# Mutating a minibinder against a WYL domain-containing protein

The target is a WYL domain-containing protein from Xylariales.

Target sequence: MALNGTLQADSLYISLDSRPLQDEYHWALVTTSTSTVTPTLRHASNLAGPWRYEAKPFDPRQRMMLIALVRVGAVADHDALERICGGGPEAGGVPAGDGEPSRRTGETFSCRTWLMDVLVALDEKGVVRLPMPVEALEQACRDFAAKFAERAETGGGPTVVDSFEDAADTK

Starting binder: MTAQEAFMELMALAMRLNRMERYTPEGARIVARLRELQEILKDEEDDEIKRGVMDSIEIISQFLALEQ

Structure prediction before any mutation:
Amino acid sequence: MALNGTLQADSLYISLDSRPLQDEYHWALVTTSTSTVTPTLRHASNLAGPWRYEAKPFDPRQRMMLIALVRVGAVADHDALERICGGGPEAGGVPAGDGEPSRRTGETFSCRTWLMDVLVALDEKGVVRLPMPVEALEQACRDFAAKFAERAETGGGPTVVDSFEDAADTK
Amino acid sequence: MTAQEAFMELMALAMRLNRMERYTPEGARIVARLRELQEILKDEEDDEIKRGVMDSIEIISQFLALEQ
């Protein structure tokens, strides 16, 4: 599938994939290094049993259910980002996996709640500056997914969203 | 049939089944077909396929609960 837009180097994106459960997405982080050719998917997954963090190569052109990649910002420290994603003592409160609710909100561990806790920790540690509070960022991503779902569902491919800045200056 | 073709059929049928509010013969036929597609896809390592299969199992469980 064609990717509508281009990825930037050294960047963090939020990816949203369609699921057959209505109004639910699979939430993941995608990072690019100095190259955009082989991005890394970073997510909490329960496909092998209990929820756990995993990272692996990612090709948005090969994804069948991907709707959008929403850019959060530049990554100041890729090693710190990896450590935060995994949870534990250096992770700024990010839960490590199954059975560990969000310390921030009390919510049950899932792909979404893990992702939100990671974003807060990345911002607090200066690894990635969030463009808005994490709750507003979540809603913005849902709005973009809703906007681009039809294109993705009809074979038009996923969309890269590069900015949350005032949309009025680009329309 | 290719794995990609089976996956796309599974996703479409799972979405349709998820929208049903009552137990119907059409829904039961969809359950049967979903189970066939799950078997075709059971050894696939692709995350999207594995998640779709997992979601379709849950959706079948929700649909069968409507029989009561």
């Amino acid at each position: 599938m064609a990717l509508n837009g281009t990825l930037q180097a050294d960047s963090l994106y939020i990816s949203l994939d369609s699921r057959p459960l209505q109004d639910e997405y699979h939430w993941a982080l995608v990072t690019t290094s100095t190259s955009t050719v082989t991005p890394t998917l970073r997510h909490a997954s329960n496909l092998a049993g209990p929820w756990r963090y995993e990272a692996k190569p990612f090709d948005p052109r090969q994804r069948m259910m991907l709707i959008a990649l929403v850019r959060v910002g530049a990554v100041a420290d890729h090693d710190a980002l990896e450590r935060i994603c995994g949870g534990g003592p250096e992770a700024g409160g990010v839960p490590a996996g199954d059975g560990e609710p969000s310390r921030r909100t009390g919510e049950t561990f899932s792909c979404r709640t893990w992702l939100m806790d990671v974003l807060v920790a990345l911002d607090e540690k200066g690894v990635v500056r969030l463009p808005m509070p994490v709750e507003a960022l979540e809603q913005a991503c849902r709005d973009f997914a809703a906007k681009f779902a039809e294109r993705a569902e009809t074979g038009g491919g996923p969309t890269v969203v590069d900015s949350f800045e005032d949309a009025a200056d680009t329309k | 049939m290719t794995a990609q073709e089976a996956f796309m059929e599974l996703m479409a049928l799972a979405m349709r089944l998820n929208r049903m509010e009552r137990y119907t013969p059409e829904g039961a036929r969809i359950v049967a077909r979903l189970r066939e597609l799950q078997e075709i896809l059971k050894d696939e390592e692709d995350d999207e396929i594995k998640r779709g299969v997992m979601d379709s199992i849950e959706i079948i469980s929700q649909f069968l609960a409507l029989e009561q």

All structures and binding outcomes here were computed, and none was measured.

## Round 1: F7I/E48P/I49L/D55E

When F7I/E48P/I49L/D55E was modeled, the complex was greatly destabilized, with no reliable pose. F7 had rested on target M64 and M65, I49 had grazed M64, and E48 and D55 had formed salt bridges with target R63 and R19, respectively. Proline removes the charge at 48 and may distort helix 3, but the four mutations cannot be judged separately.

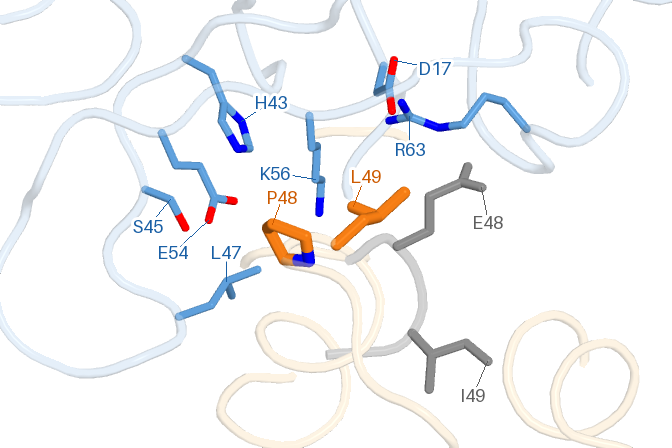
E48P and I49L laid onto the earlier pose near target D17, L47 and R63, with old side chains gray, new ones orange and target residues blue. In every panel, a dashed line is a polar contact in that particular model; only those that persist from model to model count as bonds in the text.

## Round 2: E48Q

With E48Q introduced, predicted affinity fell. Glutamine hydrogen-bonded to target D17, whose charge had matched the glutamate's, and kept a bond to the target's M64 backbone. However, it lost the salt bridge to target R63 and the bond to the M65 backbone, suggesting that the charge was worth more than it cost.

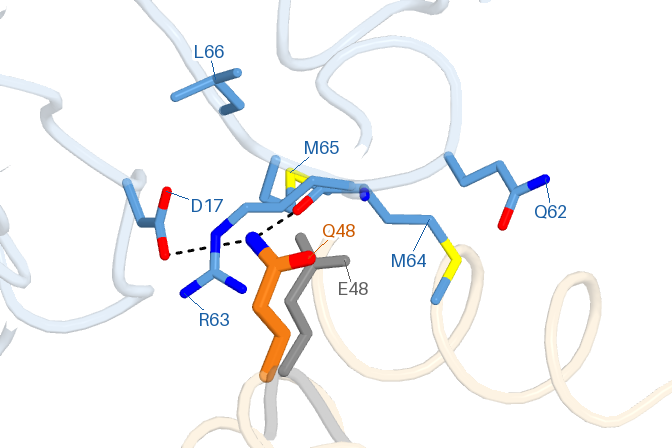
E48Q with target D17, R63, M64 and M65.

## Round 3: S61A

The predicted effect of S61A on binding was neutral. Neither side chain at this helix 3 position made steady contact with the target, and the starting binder remained the working design.

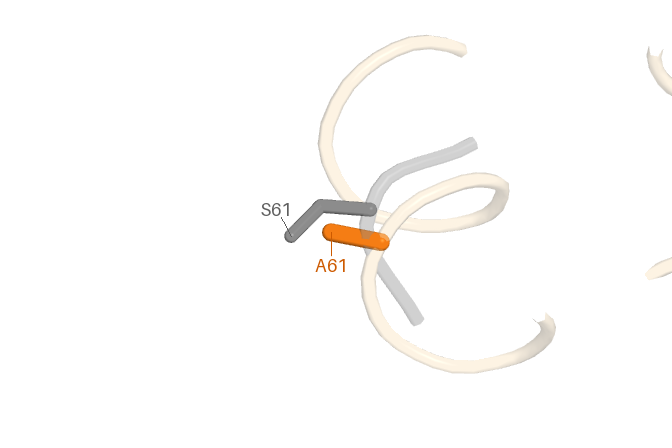
S61A, with no target residue close enough to draw.

## Round 4: E48L

E48L was expected to weaken binding sharply, and the binder found no dependable pose. Leucine can neither pair with target R63 nor accept hydrogen bonds from the target backbone at M64 and M65. That may explain why it fared worse than glutamine, which kept one of those bonds.

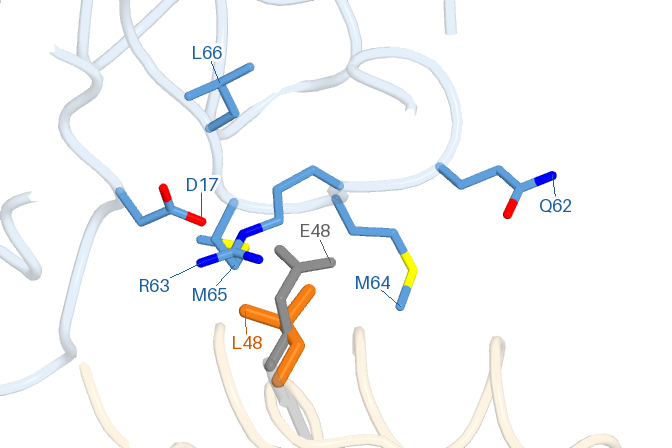
E48L with target R63, M64 and M65.

## Round 5: M11R/A14Y/D55K/I59M

Modeling M11R/A14Y/D55K/I59M strongly destabilized the complex and left its arrangement uncertain. All four original residues had packed around target P20, and M11 and D55 had also touched target R19. Two new positive charges near that arginine, plus a bulky tyrosine replacing alanine, could each have contributed.

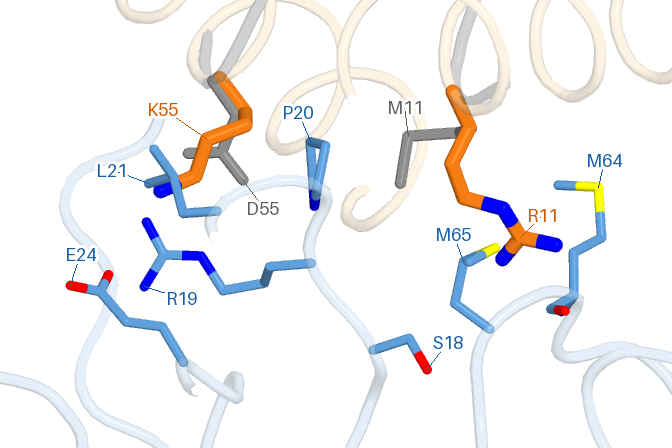
M11R and D55K laid onto the earlier pose near target R19, P20 and M65.

## Round 6: N18D

With N18D in place, predicted affinity rose. In helix 1, N18 had hydrogen-bonded to the backbone of target P20. Aspartate instead bonded to the backbone of target Q22 and packed on target L21. Meanwhile, binder R19 took up a bond to the P20 backbone and leaned on Q22. This broader hold on the loop probably explains the gain, and the variant became the working design.

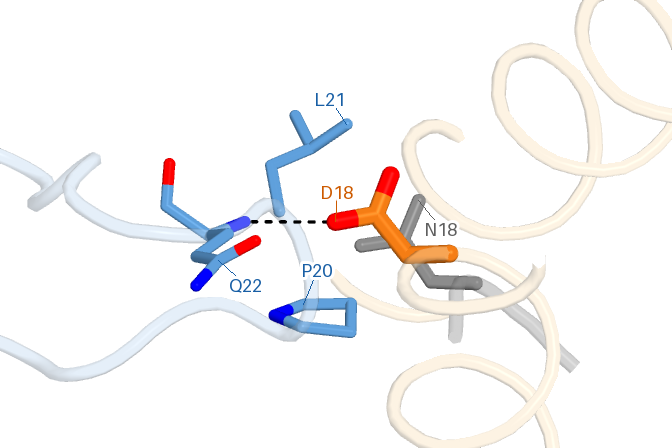
N18D with target P20, L21 and Q22.

## Round 7: F7A/D18E/E48D/D55L

The computed effect of F7A/D18E/E48D/D55L was strongly negative, with no trustworthy pose. Alanine removed the ring that had covered target M64 and M65, and leucine removed the charge facing target R19. The acids at 18 and 48 changed length, possibly misaligning their bonds to the target backbone.

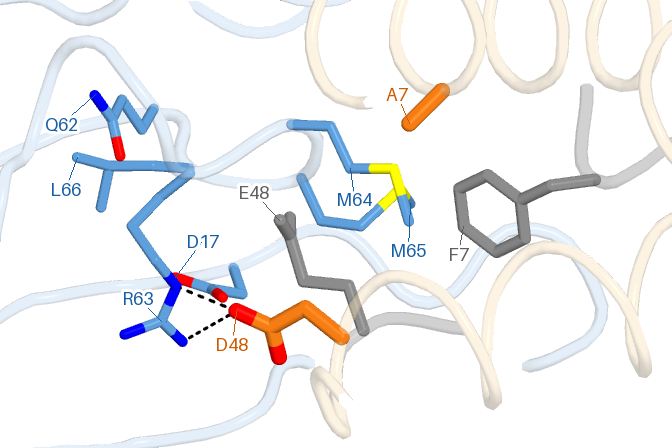
E48D and F7A with target R63, M64 and M65.

## Round 8: Q4V/R19N/I49M/M54E

Q4V/R19N/I49M/M54E was expected to weaken binding greatly. Binder V4 and M49 both packed on target M64. Binder N19 hydrogen-bonded to target Q22, but the arginine's bond to the target's P20 backbone was gone. Binder M54 had packed on target N46 and L47, whereas glutamate only brushed L47. Losing either that backbone bond or the nonpolar packing may have mattered.

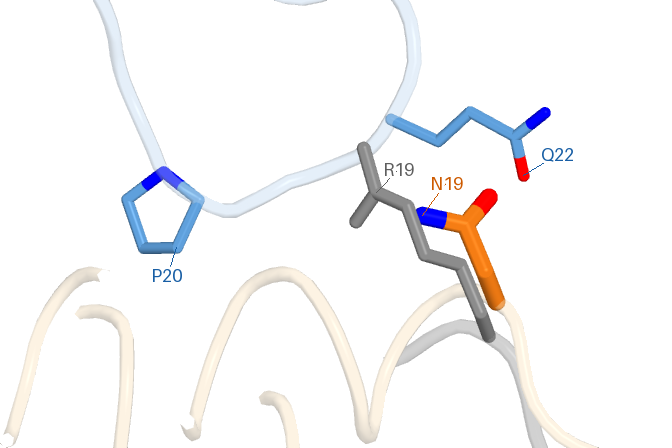
R19N with target P20 and Q22.

## Round 9: A12R

When A12R was modeled, the stability of the complex was essentially unaffected. Neither residue at this helix 1 position engaged the target steadily. Binder M8 gained packing on target M65, but the working design was kept.

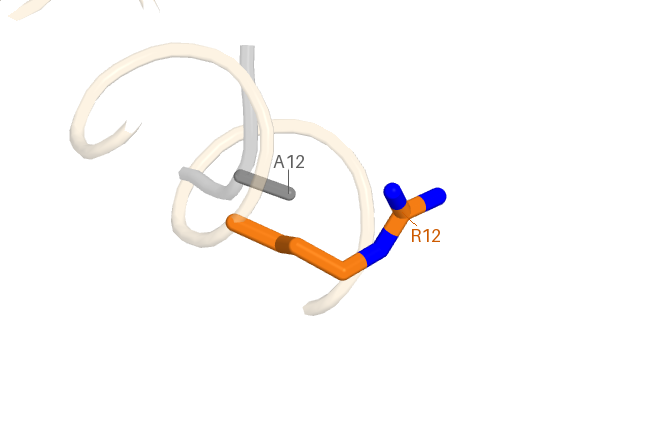
A12R, with no target residue in range.

## Round 10: D47P

With D47P introduced, predicted affinity fell steeply. In helix 3, D47 had formed salt bridges with target K56 and R63, while proline only grazed target L47 and K56. Binder R19 also lost its hold on target P20 and Q22, so the missing charge may have been compounded by a shift in the binder's seating.

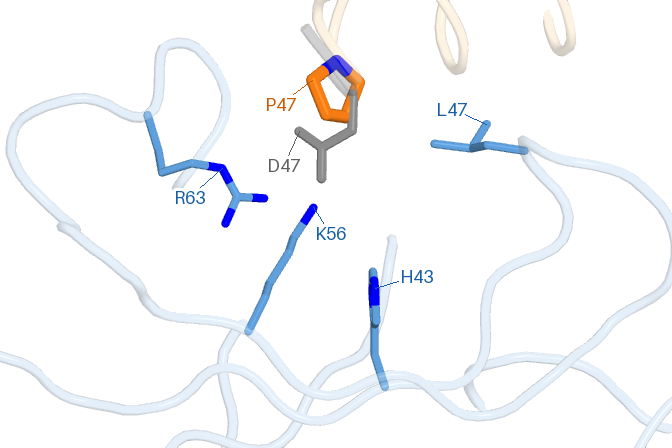
D47P with target L47, K56 and R63.

## Round 11: Q4E/M15R/R22E/S61A

The predicted effect of Q4E/M15R/R22E/S61A was positive, and all four mutations entered the working design. In helix 1, M15 had only packed on target P20. Arginine preserved that contact while adding a hydrogen bond to target S18 and a salt bridge to target E153.

Binder E4 packed on target M64 as glutamine had, M8 gained contact with target M65, and binder positions 22 and 61 still made no steady contact. M15R is thus the likeliest contributor, although it was never tried alone.

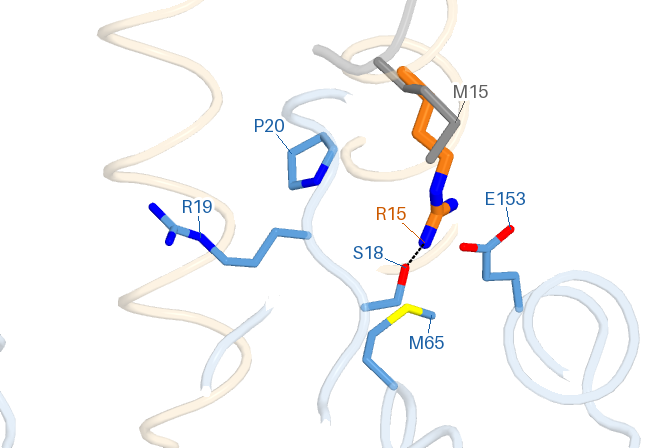
M15R with target S18, P20 and E153.

## Round 12: M11K/D18K/D47E/E58I

M11K/D18K/D47E/E58I was expected to impair binding severely, and no pose was convincing. Lysine at 11 put a charge where methionine had packed on target R19, P20 and M65. Lysine at 18 replaced the acid bonded to the target's Q22 backbone. D47E lengthened the partner of target K56, and E58I altered a marginal contact with target L21. The lysines are plausible but unproven causes.

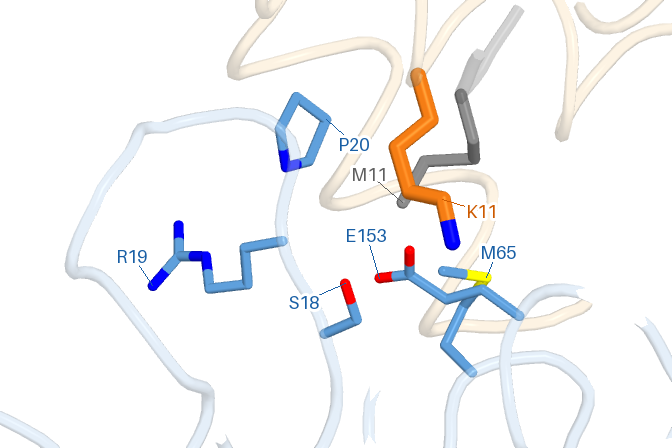
M11K with target R19, P20 and M65.

## Round 13: E4Q/R19Y/E48G/R51S

When E4Q/R19Y/E48G/R51S was modeled, the complex was heavily destabilized. Binder Q4 still touched target M64, and Y19 packed on target Q22 but lacked the bond to the P20 backbone. G48 barely reached target R63. Binder R51 had packed on target R19, H26 and L47 and hydrogen-bonded to H26, whereas serine only skimmed L47. Binder R15 also lost its bond to target S18. The combined loss of polar anchors probably explains the drop.

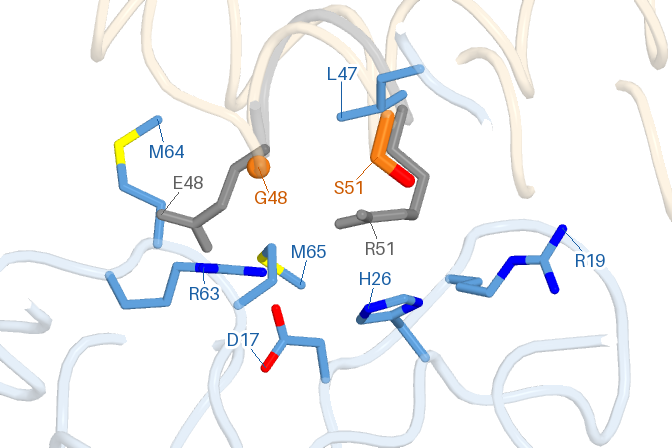
E48G and R51S with target R19, H26, L47 and R63.

## Round 14: E4M/M8I/M54F/Q62Y

With E4M/M8I/M54F/Q62Y introduced, predicted affinity declined. Binder M4 kept the contact with target M64, but I8 lost target M65, and F54 traded packing on target L47 for a glancing touch on N46. Binder Y62 lost a faint contact with target L21. The flexible methionines at 8 and 54 may fit better than branched or aromatic side chains.

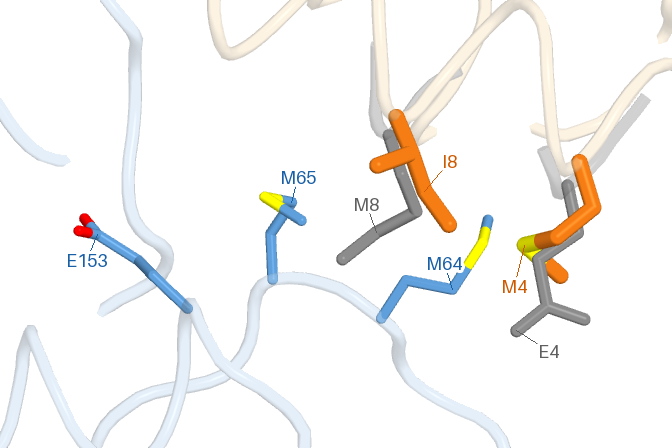
E4M and M8I with target M64, M65 and E153.

## Round 15: E4D

The computed effect of E4D on binding was neutral, so it was not adopted. The shorter acid still packed on target M64, and binder I49 lost its contact with that residue at no evident cost.

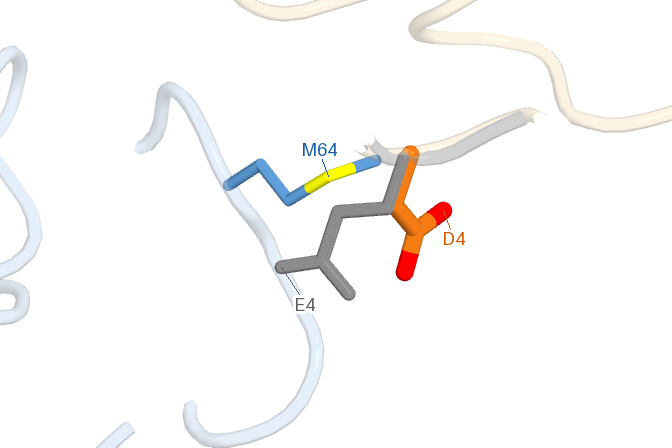
E4D with target M64.

## Round 16: E4R/E58R/I59V/L66K

E4R/E58R/I59V/L66K was expected to leave binding about as it was, and was not carried forward. Binder R4 still packed on target M64, and V59 retained isoleucine's contacts with target P20 and L21. Binder R58 and K66 made no steady contact. The preserved packing may explain why the new charges were tolerated.

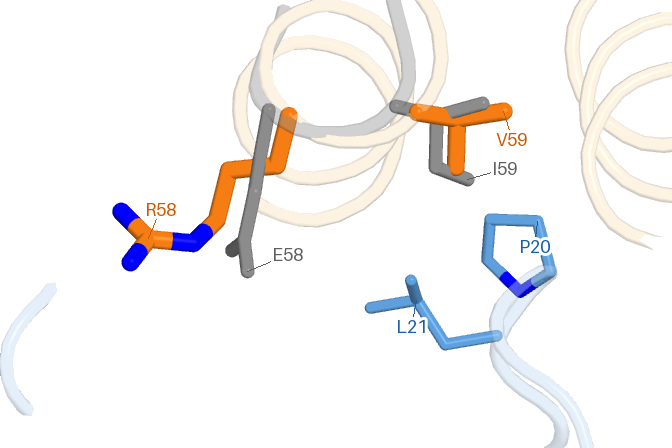
I59V and E58R with target P20 and L21.

## Round 17: E21K

When E21K was modeled, the complex was about as stable as before, and the working design stood. This binder loop position made no steady target contact with either charge.

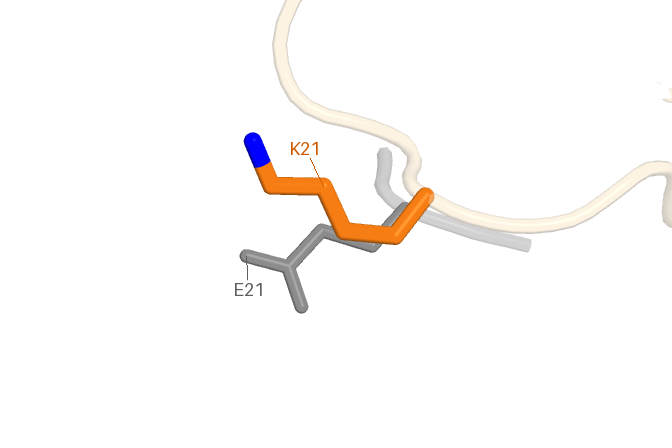
E21K, with no target residue near enough to show.

## The resulting design

The best design came from round 11 and carried Q4E/M15R/N18D/R22E/S61A. It was predicted to bind far better than the starting binder, with a confidently modeled interface.

Final binder: MTAEEAFMELMALARRLDRMEEYTPEGARIVARLRELQEILKDEEDDEIKRGVMDSIEIIAQFLALEQ

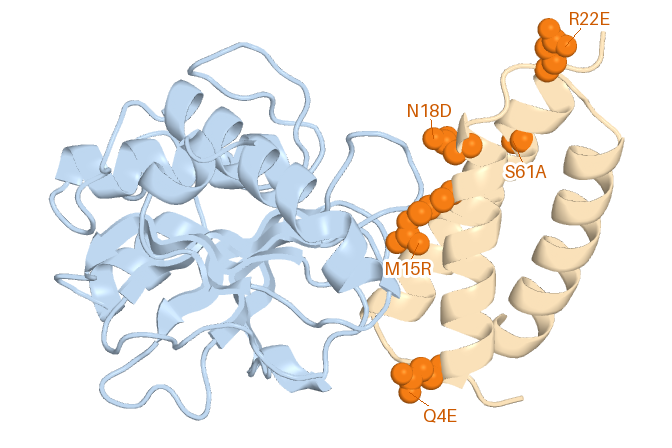
The final complex, with the target pale blue, the binder pale orange and side chains that differ from the start as orange spheres.

## What the predictions favor

The predictions favor a binder whose helices 1 and 3 grip two target loops, S18 to Q22 and R63 to M65. The clearest evidence, from single mutations, supports glutamate at binder position 48 for target R63 and the adjoining backbone, aspartate at 18 for the target's Q22 backbone, and aspartate over proline at 47 for target K56.

Grouped mutations and contacts suggest long, positive side chains at binder positions 15, 19 and 51, reaching target E153, the P20 backbone and H26, respectively. They also favor binder D55 opposite target R19. Nonpolar packing appears to supply the rest: binder F7, M8 and M11 on the target's M64/M65 patch, M54 on target L47, and A14 with isoleucine or valine at 59 on target P20.

Binder positions 4, 12, 21 and 61 tolerated change. The changes to avoid are removing the charge at 48, placing proline at 47 and, less certainly, putting charges at 11 or 54 or losing the acid at 55.